The target is a PepSY domain-containing protein from Rhizobium: MNATSEQHAISLAKAFATEKGLRFEEPISARHLAVDQYLVTFAVEGASDPNTVIDPPEFIVQVDLGRNEVTLLPAM

Our starting binder is a nanobody, numbered sequentially along its chain: QVQLQESGGGLVQAGGSLRLSCAASGNLSSILVMGWYRQAPGKERELVAGIYSIGLIYYADSVKGRFTISRDNAKNTVYLQMNSLKPEDTAVYYCAVTRLGDDDDTRFQIYWGQGTQVTVSS

Predicted starting complex, target first:
Amino acid sequence: MNATSEQHAISLAKAFATEKGLRFEEPISARHLAVDQYLVTFAVEGASDPNTVIDPPEFIVQVDLGRNEVTLLPAM
Amino acid sequence: QVQLQESGGGLVQAGGSLRLSCAASGNLSSILVMGWYRQAPGKERELVAGIYSIGLIYYADSVKGRFTISRDNAKNTVYLQMNSLKPEDTAVYYCAVTRLGDDDDTRFQIYWGQGTQVTVSS
Repeated sequence: MNATSEQHAISLAKAFATEKGLRFEEPISARHLAVDQYLVTFAVEGASDPNTVIDPPEFIVQVDLGRNEVTLLPAM
Repeated sequence: QVQLQESGGGLVQAGGSLRLSCAASGNLSSILVMGWYRQAPGKERELVAGIYSIGLIYYADSVKGRFTISRDNAKNTVYLQMNSLKPEDTAVYYCAVTRLGDDDDTRFQIYWGQGTQVTVSS
């Protein structure tokens, strides 16, 4: 696992989400899926507010650095 | 299509400084990151520093504290200030722009400059 690649993947996922108008808040977590593939999980903006119901409260961006792909995964 | 014009490389003694410049033109919509890669002989190209569209800045561990990336948005130009240079920094440095296509939710494209040689002598 290359820590530099994970940091780059997270930063790309943030830039992608912002470009697509997806609103989110910290924390953001990443899981190494495979060589050069990362799942980056974002909390939807407002999900931590106890007076707000957000469903689903998270979205996931898959980053594949080997294929130059970035994909918003379907909601579940 | 993105065109990149690099400048500022050269030969310098260890401990010295250089400043690289990269002017970008063409289709600059949907940029995710602008930055610098380098490739030394016999090694893979590595990301050195990047400025992401969200304002986040990345540095490789090997250059933290010595290199500074900055951007002039009015000129669409990114700079790499390289201080305290070491022989290990010797490489061809490539400016790169990564953008997301307007109609393609699953791909990003990386555009490369032609590269500028940086040589650090001991």

Every structure and outcome here is a computed prediction, and none has been checked by experiment.

Round one makes two binder edits, Ile54Val in CDR2 and Thr106Val in CDR3, and computed binding stays about level. Val54 rests on the target's helical Lys14, Ala15 and Thr18, just as isoleucine does. Val106 keeps the backbone hydrogen bond to the target's Val70 and adds packing against neighbouring Glu69, with no evident benefit. The starting design remains the running best.

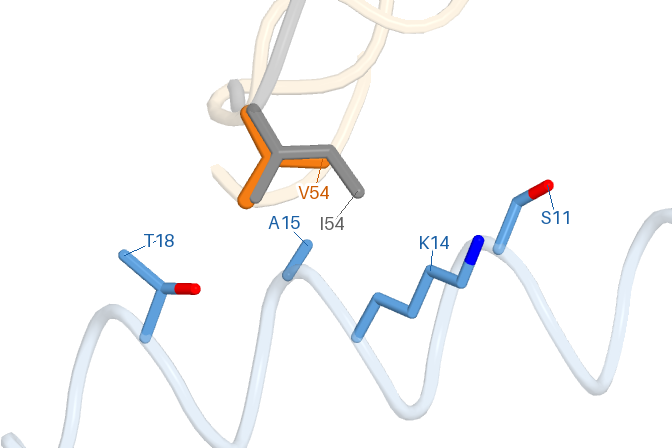
Ile54Val beside target Lys14, Ala15 and Thr18, with the old side chain gray, the new one orange and target residues blue. Here and below, any dashes link polar atoms that lie close in one sampled model; the text follows the consensus of the predictions, so the two can differ.

Round two tries Thr106Ser, and computed binding goes up. Both residues pair their backbone with Val70, on a strand of the target. Serine lacks threonine's methyl group, but the contacts are unchanged and do not explain the gain. We carry Ser106 forward.

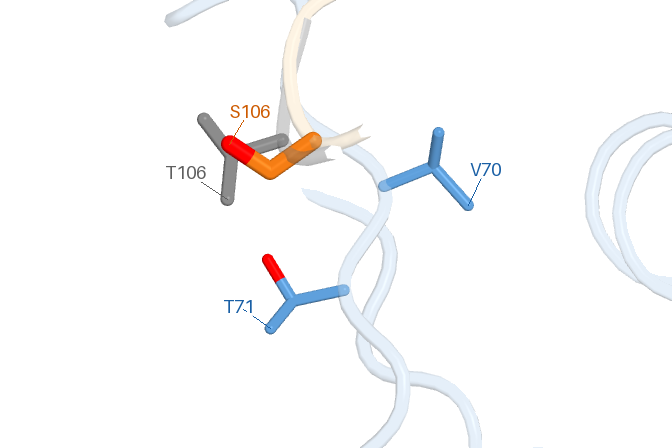
Thr106Ser next to target Val70 and Thr71.

In round three, the CDR3 edits Asp105Pro, Phe108Tyr and Ile110Thr bring a predicted loss. In the running best, Asp105 forms a salt bridge with target Lys20, Phe108 nestles among target Leu12, Asn68, Glu69 and Val70, and Ile110 grazes that same Asn68. The variant cannot be placed reliably, so its contacts are unknown. Removing a charge or pushing a hydroxyl into a packed site could each hurt. We keep none of these edits.

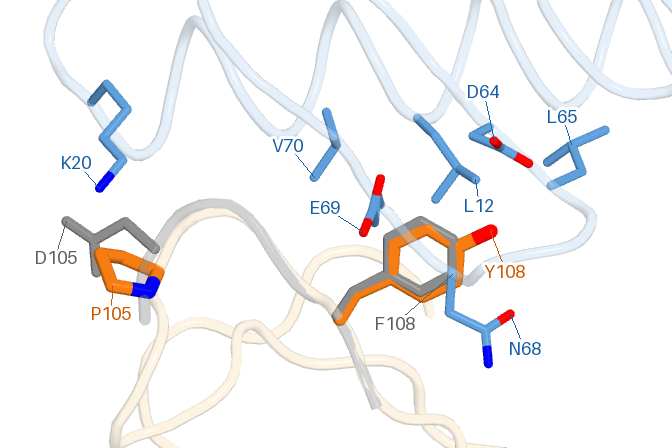
Phe108Tyr and Asp105Pro with target Leu12, Lys20, Asn68, Glu69 and Val70.

Round four pairs Leu32Trp in CDR1 with Phe108Arg, and the design is far less likely to bind, by the model. The binder's Leu32 lies against target Leu12 and Ala15, and its Phe108 also covers Leu12. With the edits, no trustworthy arrangement emerges. Tryptophan may be too bulky here, or arginine's charge may suit this greasy patch poorly. The running best stands.

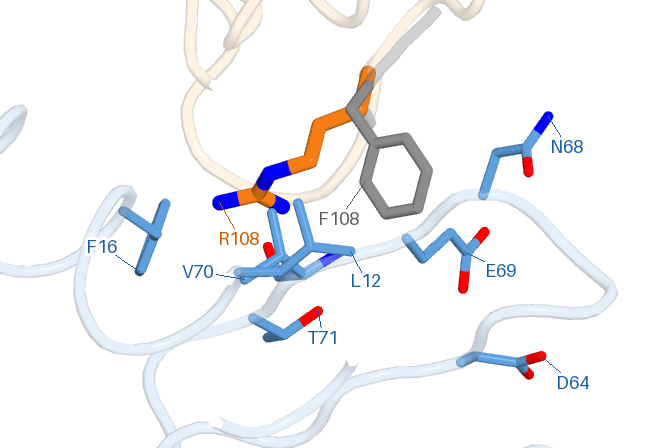
Phe108Arg, overlaid on the earlier design's pose, near target Leu12, Phe16, Asn68 and Val70.

Round five combines Ile54Val, Leu56Asp and Leu100Ser for a predicted gain. In CDR2, Leu56 simply leans on target Ser11, whereas Asp56 also hydrogen-bonds to it and reaches target Lys14 with packing and a salt bridge. Val54 keeps its position's contacts. In CDR3, Ser100 gives up leucine's packing on target Phe16 and Glu19, only brushing the latter, and the binder's Asp105 loses its salt bridge. The aspartate's new polar contacts are a plausible explanation, although this round does not isolate them. All three edits go forward.

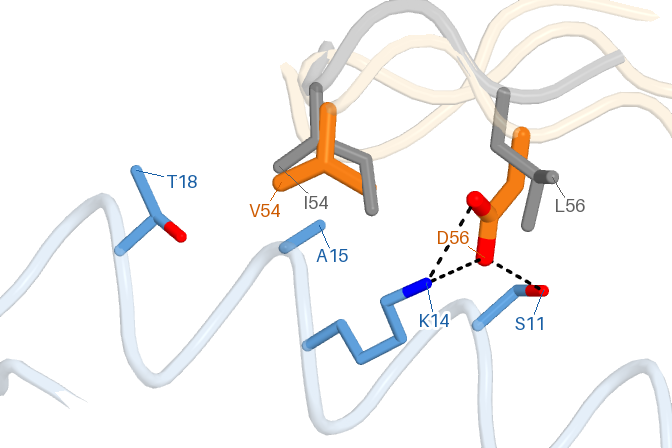
Ile54Val and Leu56Asp along target Ser11, Lys14, Ala15 and Thr18.

With Ser53Asn and Asp56Leu in round six, computed binding goes down sharply. Leucine cannot supply aspartate's hydrogen bond to target Ser11 or its salt bridge to target Lys14. Asparagine, meanwhile, adds bulk where the binder's Ser53 just skims target Ala15. The variant's placement is uncertain, and either edit could be responsible, so we drop both.

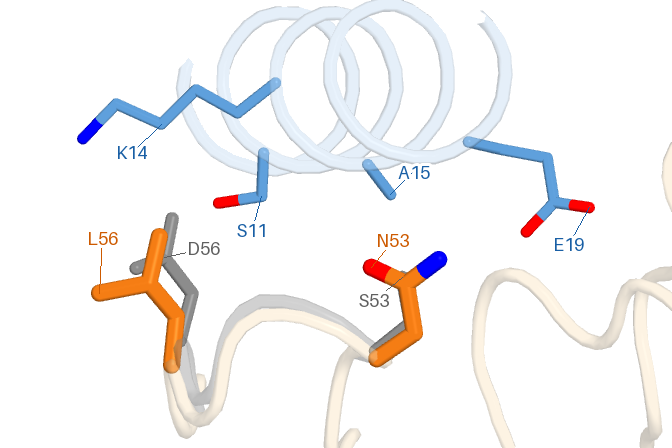
Asp56Leu and Ser53Asn facing target Ser11, Lys14, Ala15 and Glu19.

Round seven, Phe108Met, leaves computed binding essentially unchanged. Methionine fills the same site among target Leu12, Asn68, Glu69 and Val70 and keeps the backbone hydrogen bond to Asn68, so an aromatic ring seems optional. Elsewhere, the binder's Gly101 gains a backbone hydrogen bond to target Lys20 and its Ile110 settles against Asn68, while its Arg107 loses a salt bridge to Glu69. The running best retains Phe108.

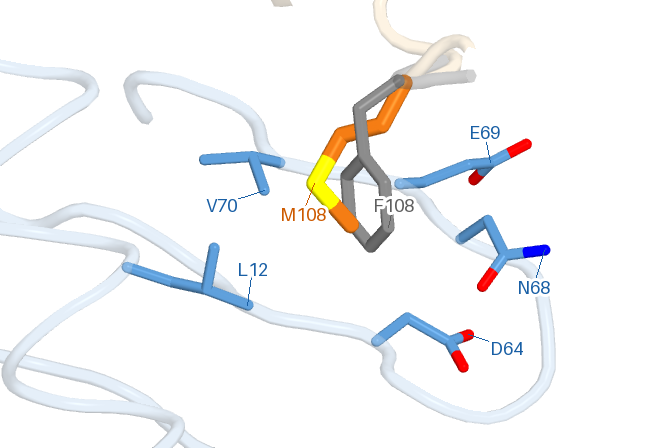
Phe108Met among target Leu12, Asn68, Glu69 and Val70.

Round eight puts Gly101Pro into CDR3, and the design is more likely to bind, by the model. Glycine hardly reaches target Lys20, but proline sits against target Phe16 and Val70, spanning helix and strand. The binder's Leu32 now meets Phe16 too. The ring probably fills a hydrophobic gap, and it may also stiffen the loop. Pro101 joins the running best.

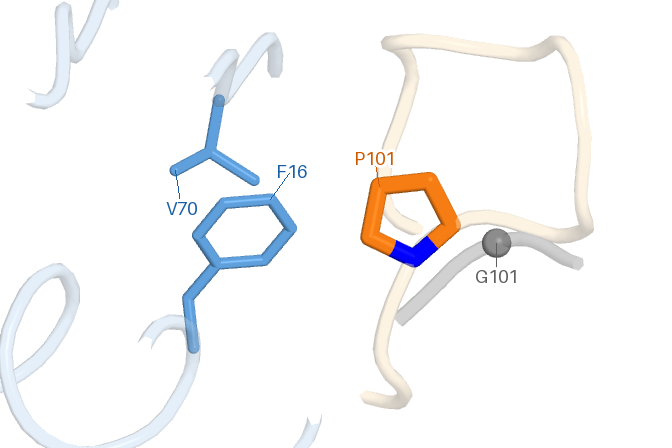
Gly101Pro with target Phe16 and Val70.

In round nine, Pro101Ile gives a predicted loss. Isoleucine finds no lasting contact where proline meets target Phe16 and Val70, and the binder's Leu32 slips off Phe16. Its Asp105 regains the salt bridge to target Lys20, which is evidently not enough. Since isoleucine is hydrophobic too, proline's shape or backbone constraint seems to be what matters. We keep proline.

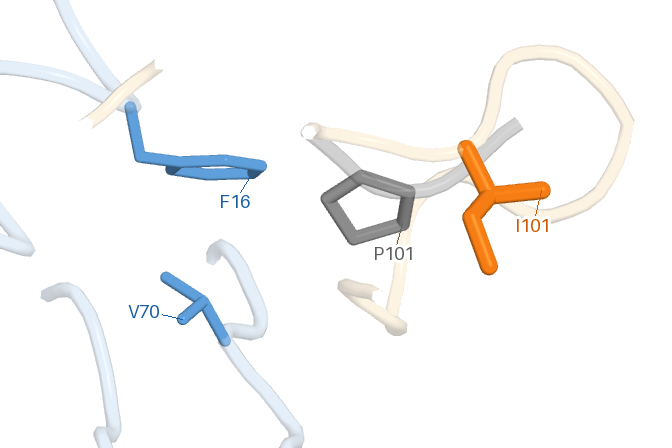
Pro101Ile with target Phe16 and Val70.

Round ten tests Val54Trp, and the predicted loss is large. Valine fits against the target helix at Lys14, Ala15 and Thr18, while the tryptophan variant has no dependable binding geometry. Isoleucine and valine both fit this spot, so the likely trouble is a large ring with too little room. Val54 stays.

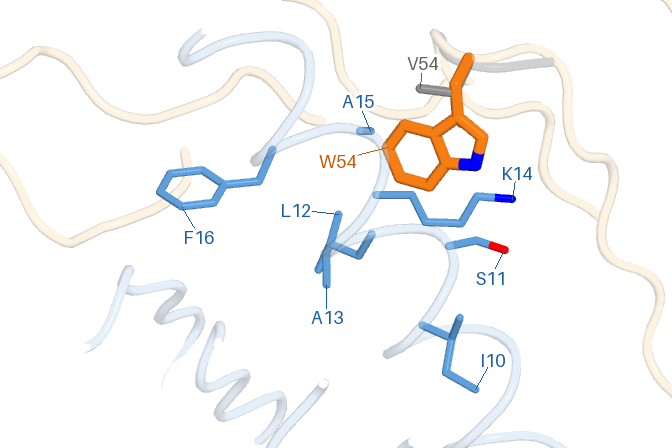
Val54Trp, overlaid on the earlier design's pose, beside the target stretch from Ile10 to Phe16.

Round eleven makes Arg107Ile in CDR3, and the design is about as likely to bind, by the model. Arginine hydrogen-bonds to the backbone of Arg67, in a target loop, and lies along target Glu69. Isoleucine keeps only the packing, which suggests that the hydrogen bond adds little. The edit is not carried forward.

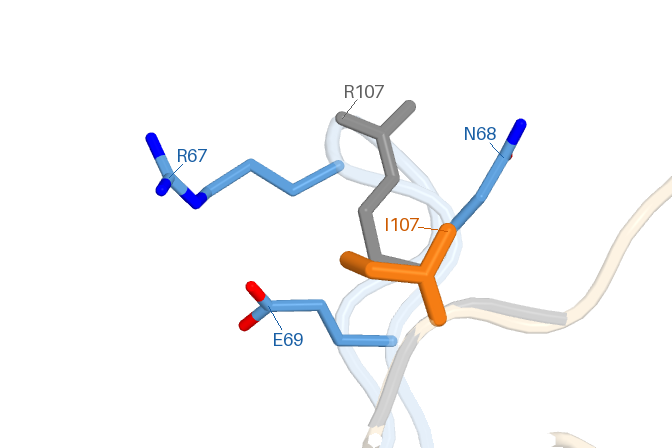
Arg107Ile near target Arg67, Asn68 and Glu69.

For round twelve, Tyr58Ser in CDR2 brings neither a predicted gain nor a loss. Tyrosine covers target Thr4 and Gln7, near the start of the helix, whereas serine has no consistent contact with the target. The ring therefore appears dispensable. The running best is unchanged.

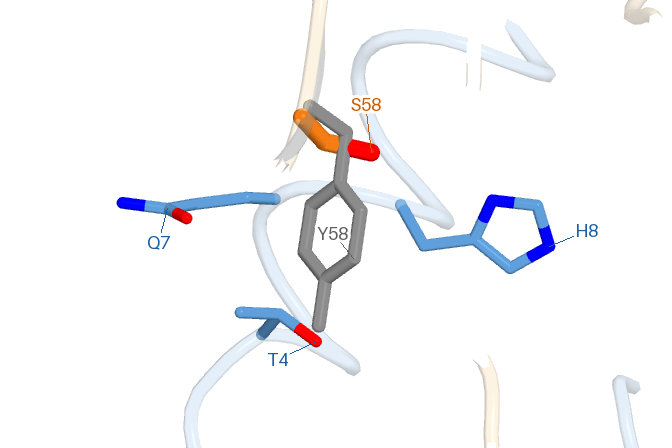
Tyr58Ser near target Thr4, Gln7 and His8.

Round thirteen joins Tyr52Val with Pro101Lys, and computed binding goes down steeply. In the binder's CDR2, Tyr52 hydrogen-bonds to target His8 and lies across His8, Ser11 and Leu12. Valine has neither that reach nor a hydroxyl, and lysine brings a flexible, charged chain where proline meets target Phe16 and Val70. The model cannot settle on a complex, and we cannot apportion the blame. Both edits are set aside.

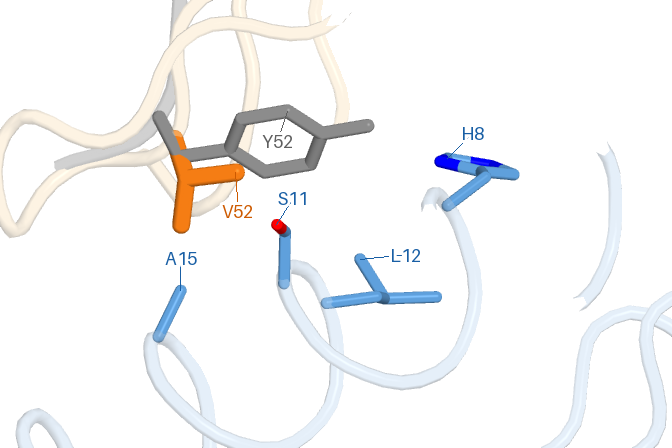
Tyr52Val, overlaid on the earlier design's pose, with target His8, Ser11, Leu12 and Ala15.

Round fourteen brings Tyr58Val and Phe108Met, and computed binding goes up. Val58 lets go of target Thr4 but still meets Gln7, and Met108 preserves phenylalanine's contacts. The binder also gains packing from Val33 onto target Leu12 and from Ile110 onto target Asn68. Methionine alone makes no difference in round seven, but that is an earlier design and Val58 has no test of its own, so neither edit earns sole credit. Perhaps together they let the surfaces sit closer. We keep both.

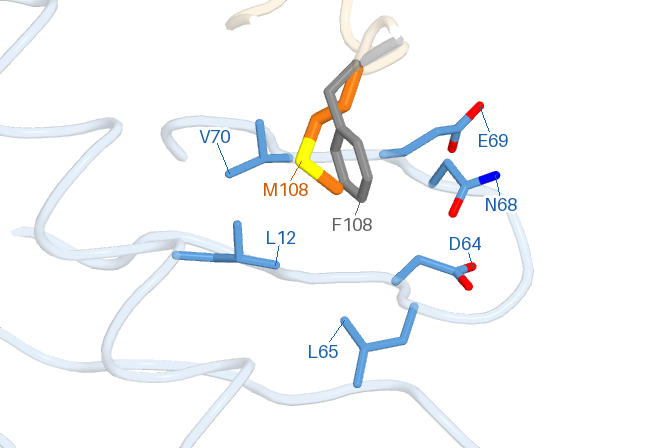
Phe108Met with target Leu12, Asp64, Leu65, Asn68, Glu69 and Val70.

In round fifteen, Tyr59Asp and Pro101Asp produce a large predicted loss. Position 59, in the binder's CDR2, only grazes target Thr4 before and after. Asp101 abandons target Phe16 and Val70 for a faint touch on Lys20. That lysine gains the binder's Ser100 and Asp105 as partners but loses its Asp103, and packing disappears between binder Asp56 and target Lys14 and between binder Ser106 and target Glu69. Losing proline is a plausible cause, although Asp59 may contribute. The running best holds.

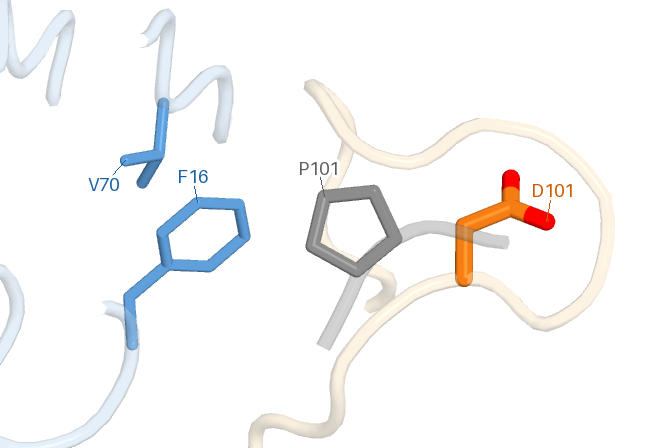
Pro101Asp with target Phe16 and Val70.

Round sixteen introduces Asp56Thr, Pro101Leu and Ser106Gly, making the design much less likely to bind, by the model. Thr56 scarcely reaches target Ser11 and Lys14, forfeiting the hydrogen bond and salt bridge. Leu101, like isoleucine before it, finds no stable contact. Gly106 keeps the backbone bond to target Val70 but has no side chain to rest on Glu69. The binder's Leu32 and Asp103 also lose target Phe16 and Lys20, respectively. The damage may well be shared, and we keep none of the edits.

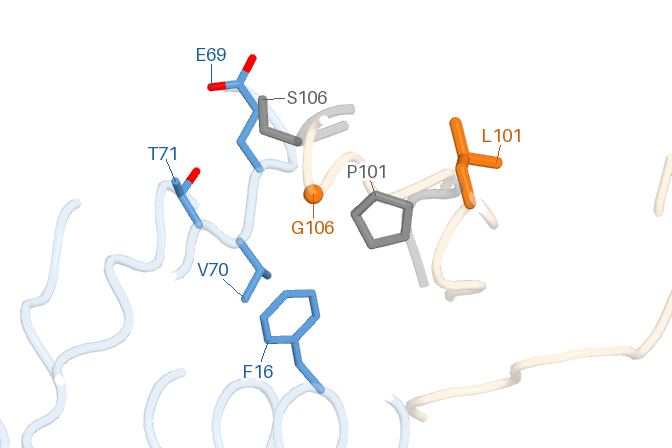
Ser106Gly and Pro101Leu near target Phe16, Glu69, Val70 and Thr71.

With Tyr52Asn, Met108Phe and Ile110His in round seventeen, computed binding goes down a long way. Asn52 hydrogen-bonds to target Ser11 and touches Ala15, but leaves His8 and Leu12 behind. The binder's Asp56 loses its own hold on Ser11, and its Val54 comes off Ala15. Phe108 matches methionine's contacts, while His110 only skims target Asn68. Asparagine may be competing with Asp56 for the same partner, though its effect is not isolated. We stay with the running best.

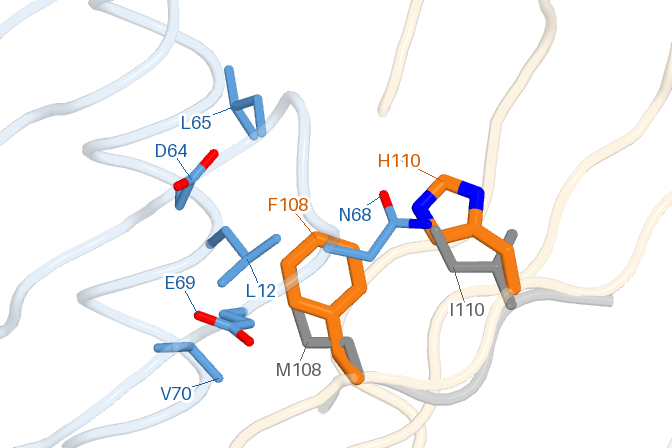
Met108Phe and Ile110His among target Leu12, Asn68, Glu69 and Val70.

Round eighteen couples Ser30Ala in CDR1 with Tyr52His, for a heavy predicted loss. Alanine cannot make serine's hydrogen bond to target Glu19, and histidine is shorter and more polar than the tyrosine that spans target His8, Ser11 and Leu12. No reliable complex is predicted, so either explanation remains a guess. Neither edit is kept.

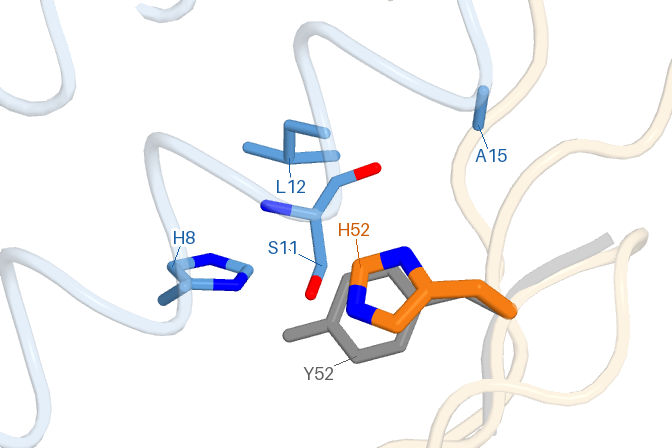
Tyr52His, overlaid on the earlier design's pose, with target His8, Ser11, Leu12 and Ala15.

The overall best is the design from round fourteen, carrying Ile54Val, Leu56Asp, Tyr58Val, Leu100Ser, Gly101Pro, Thr106Ser and Phe108Met. Its interface is confidently predicted, and its computed binding is far above that of the start.

Here is its sequence: QVQLQESGGGLVQAGGSLRLSCAASGNLSSILVMGWYRQAPGKERELVAGIYSVGDIVYADSVKGRFTISRDNAKNTVYLQMNSLKPEDTAVYYCAVTRSPDDDDSRMQIYWGQGTQVTVSS

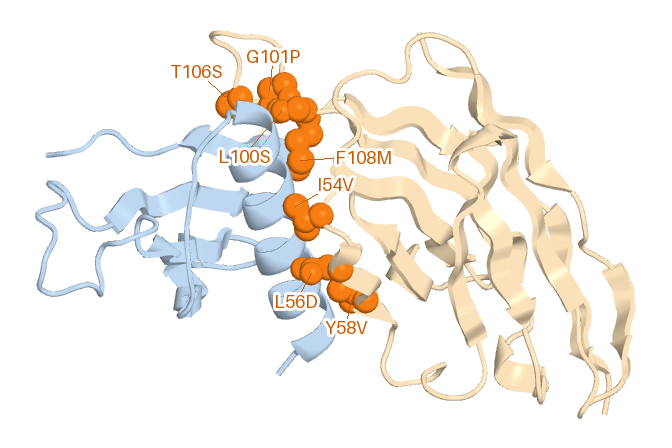
The whole final complex, with the target pale blue, the binder pale orange and side chains that differ from the start as orange spheres.

So what does this target want from a binder? The predictions favor covering its hydrophobic Leu12, Ala15, Phe16 and Val70 with leucine at binder position 32, proline at 101 and methionine or phenylalanine at 108. Along the helix, they favor the binder's Tyr52 against target His8, a modest branched side chain at 54, and Asp56 facing target Ser11 and Lys14, though the evidence for 32, 52 and 56 comes from combined edits.

On the strand, the favored design pairs the backbones of Ser106 and Met108 with target Val70 and Asn68. It also meets target Glu19 with Ser30 and Ser100, and target Lys20 with Asp103. Binder positions 58 and 107 look more forgiving.

The predictions argue against tryptophan at 54 and against replacing Pro101, even with another hydrophobic residue. More tentatively, they discourage shrinking Tyr52, removing the charge at 56, adding bulk at 32, or putting a polar or charged group at 108.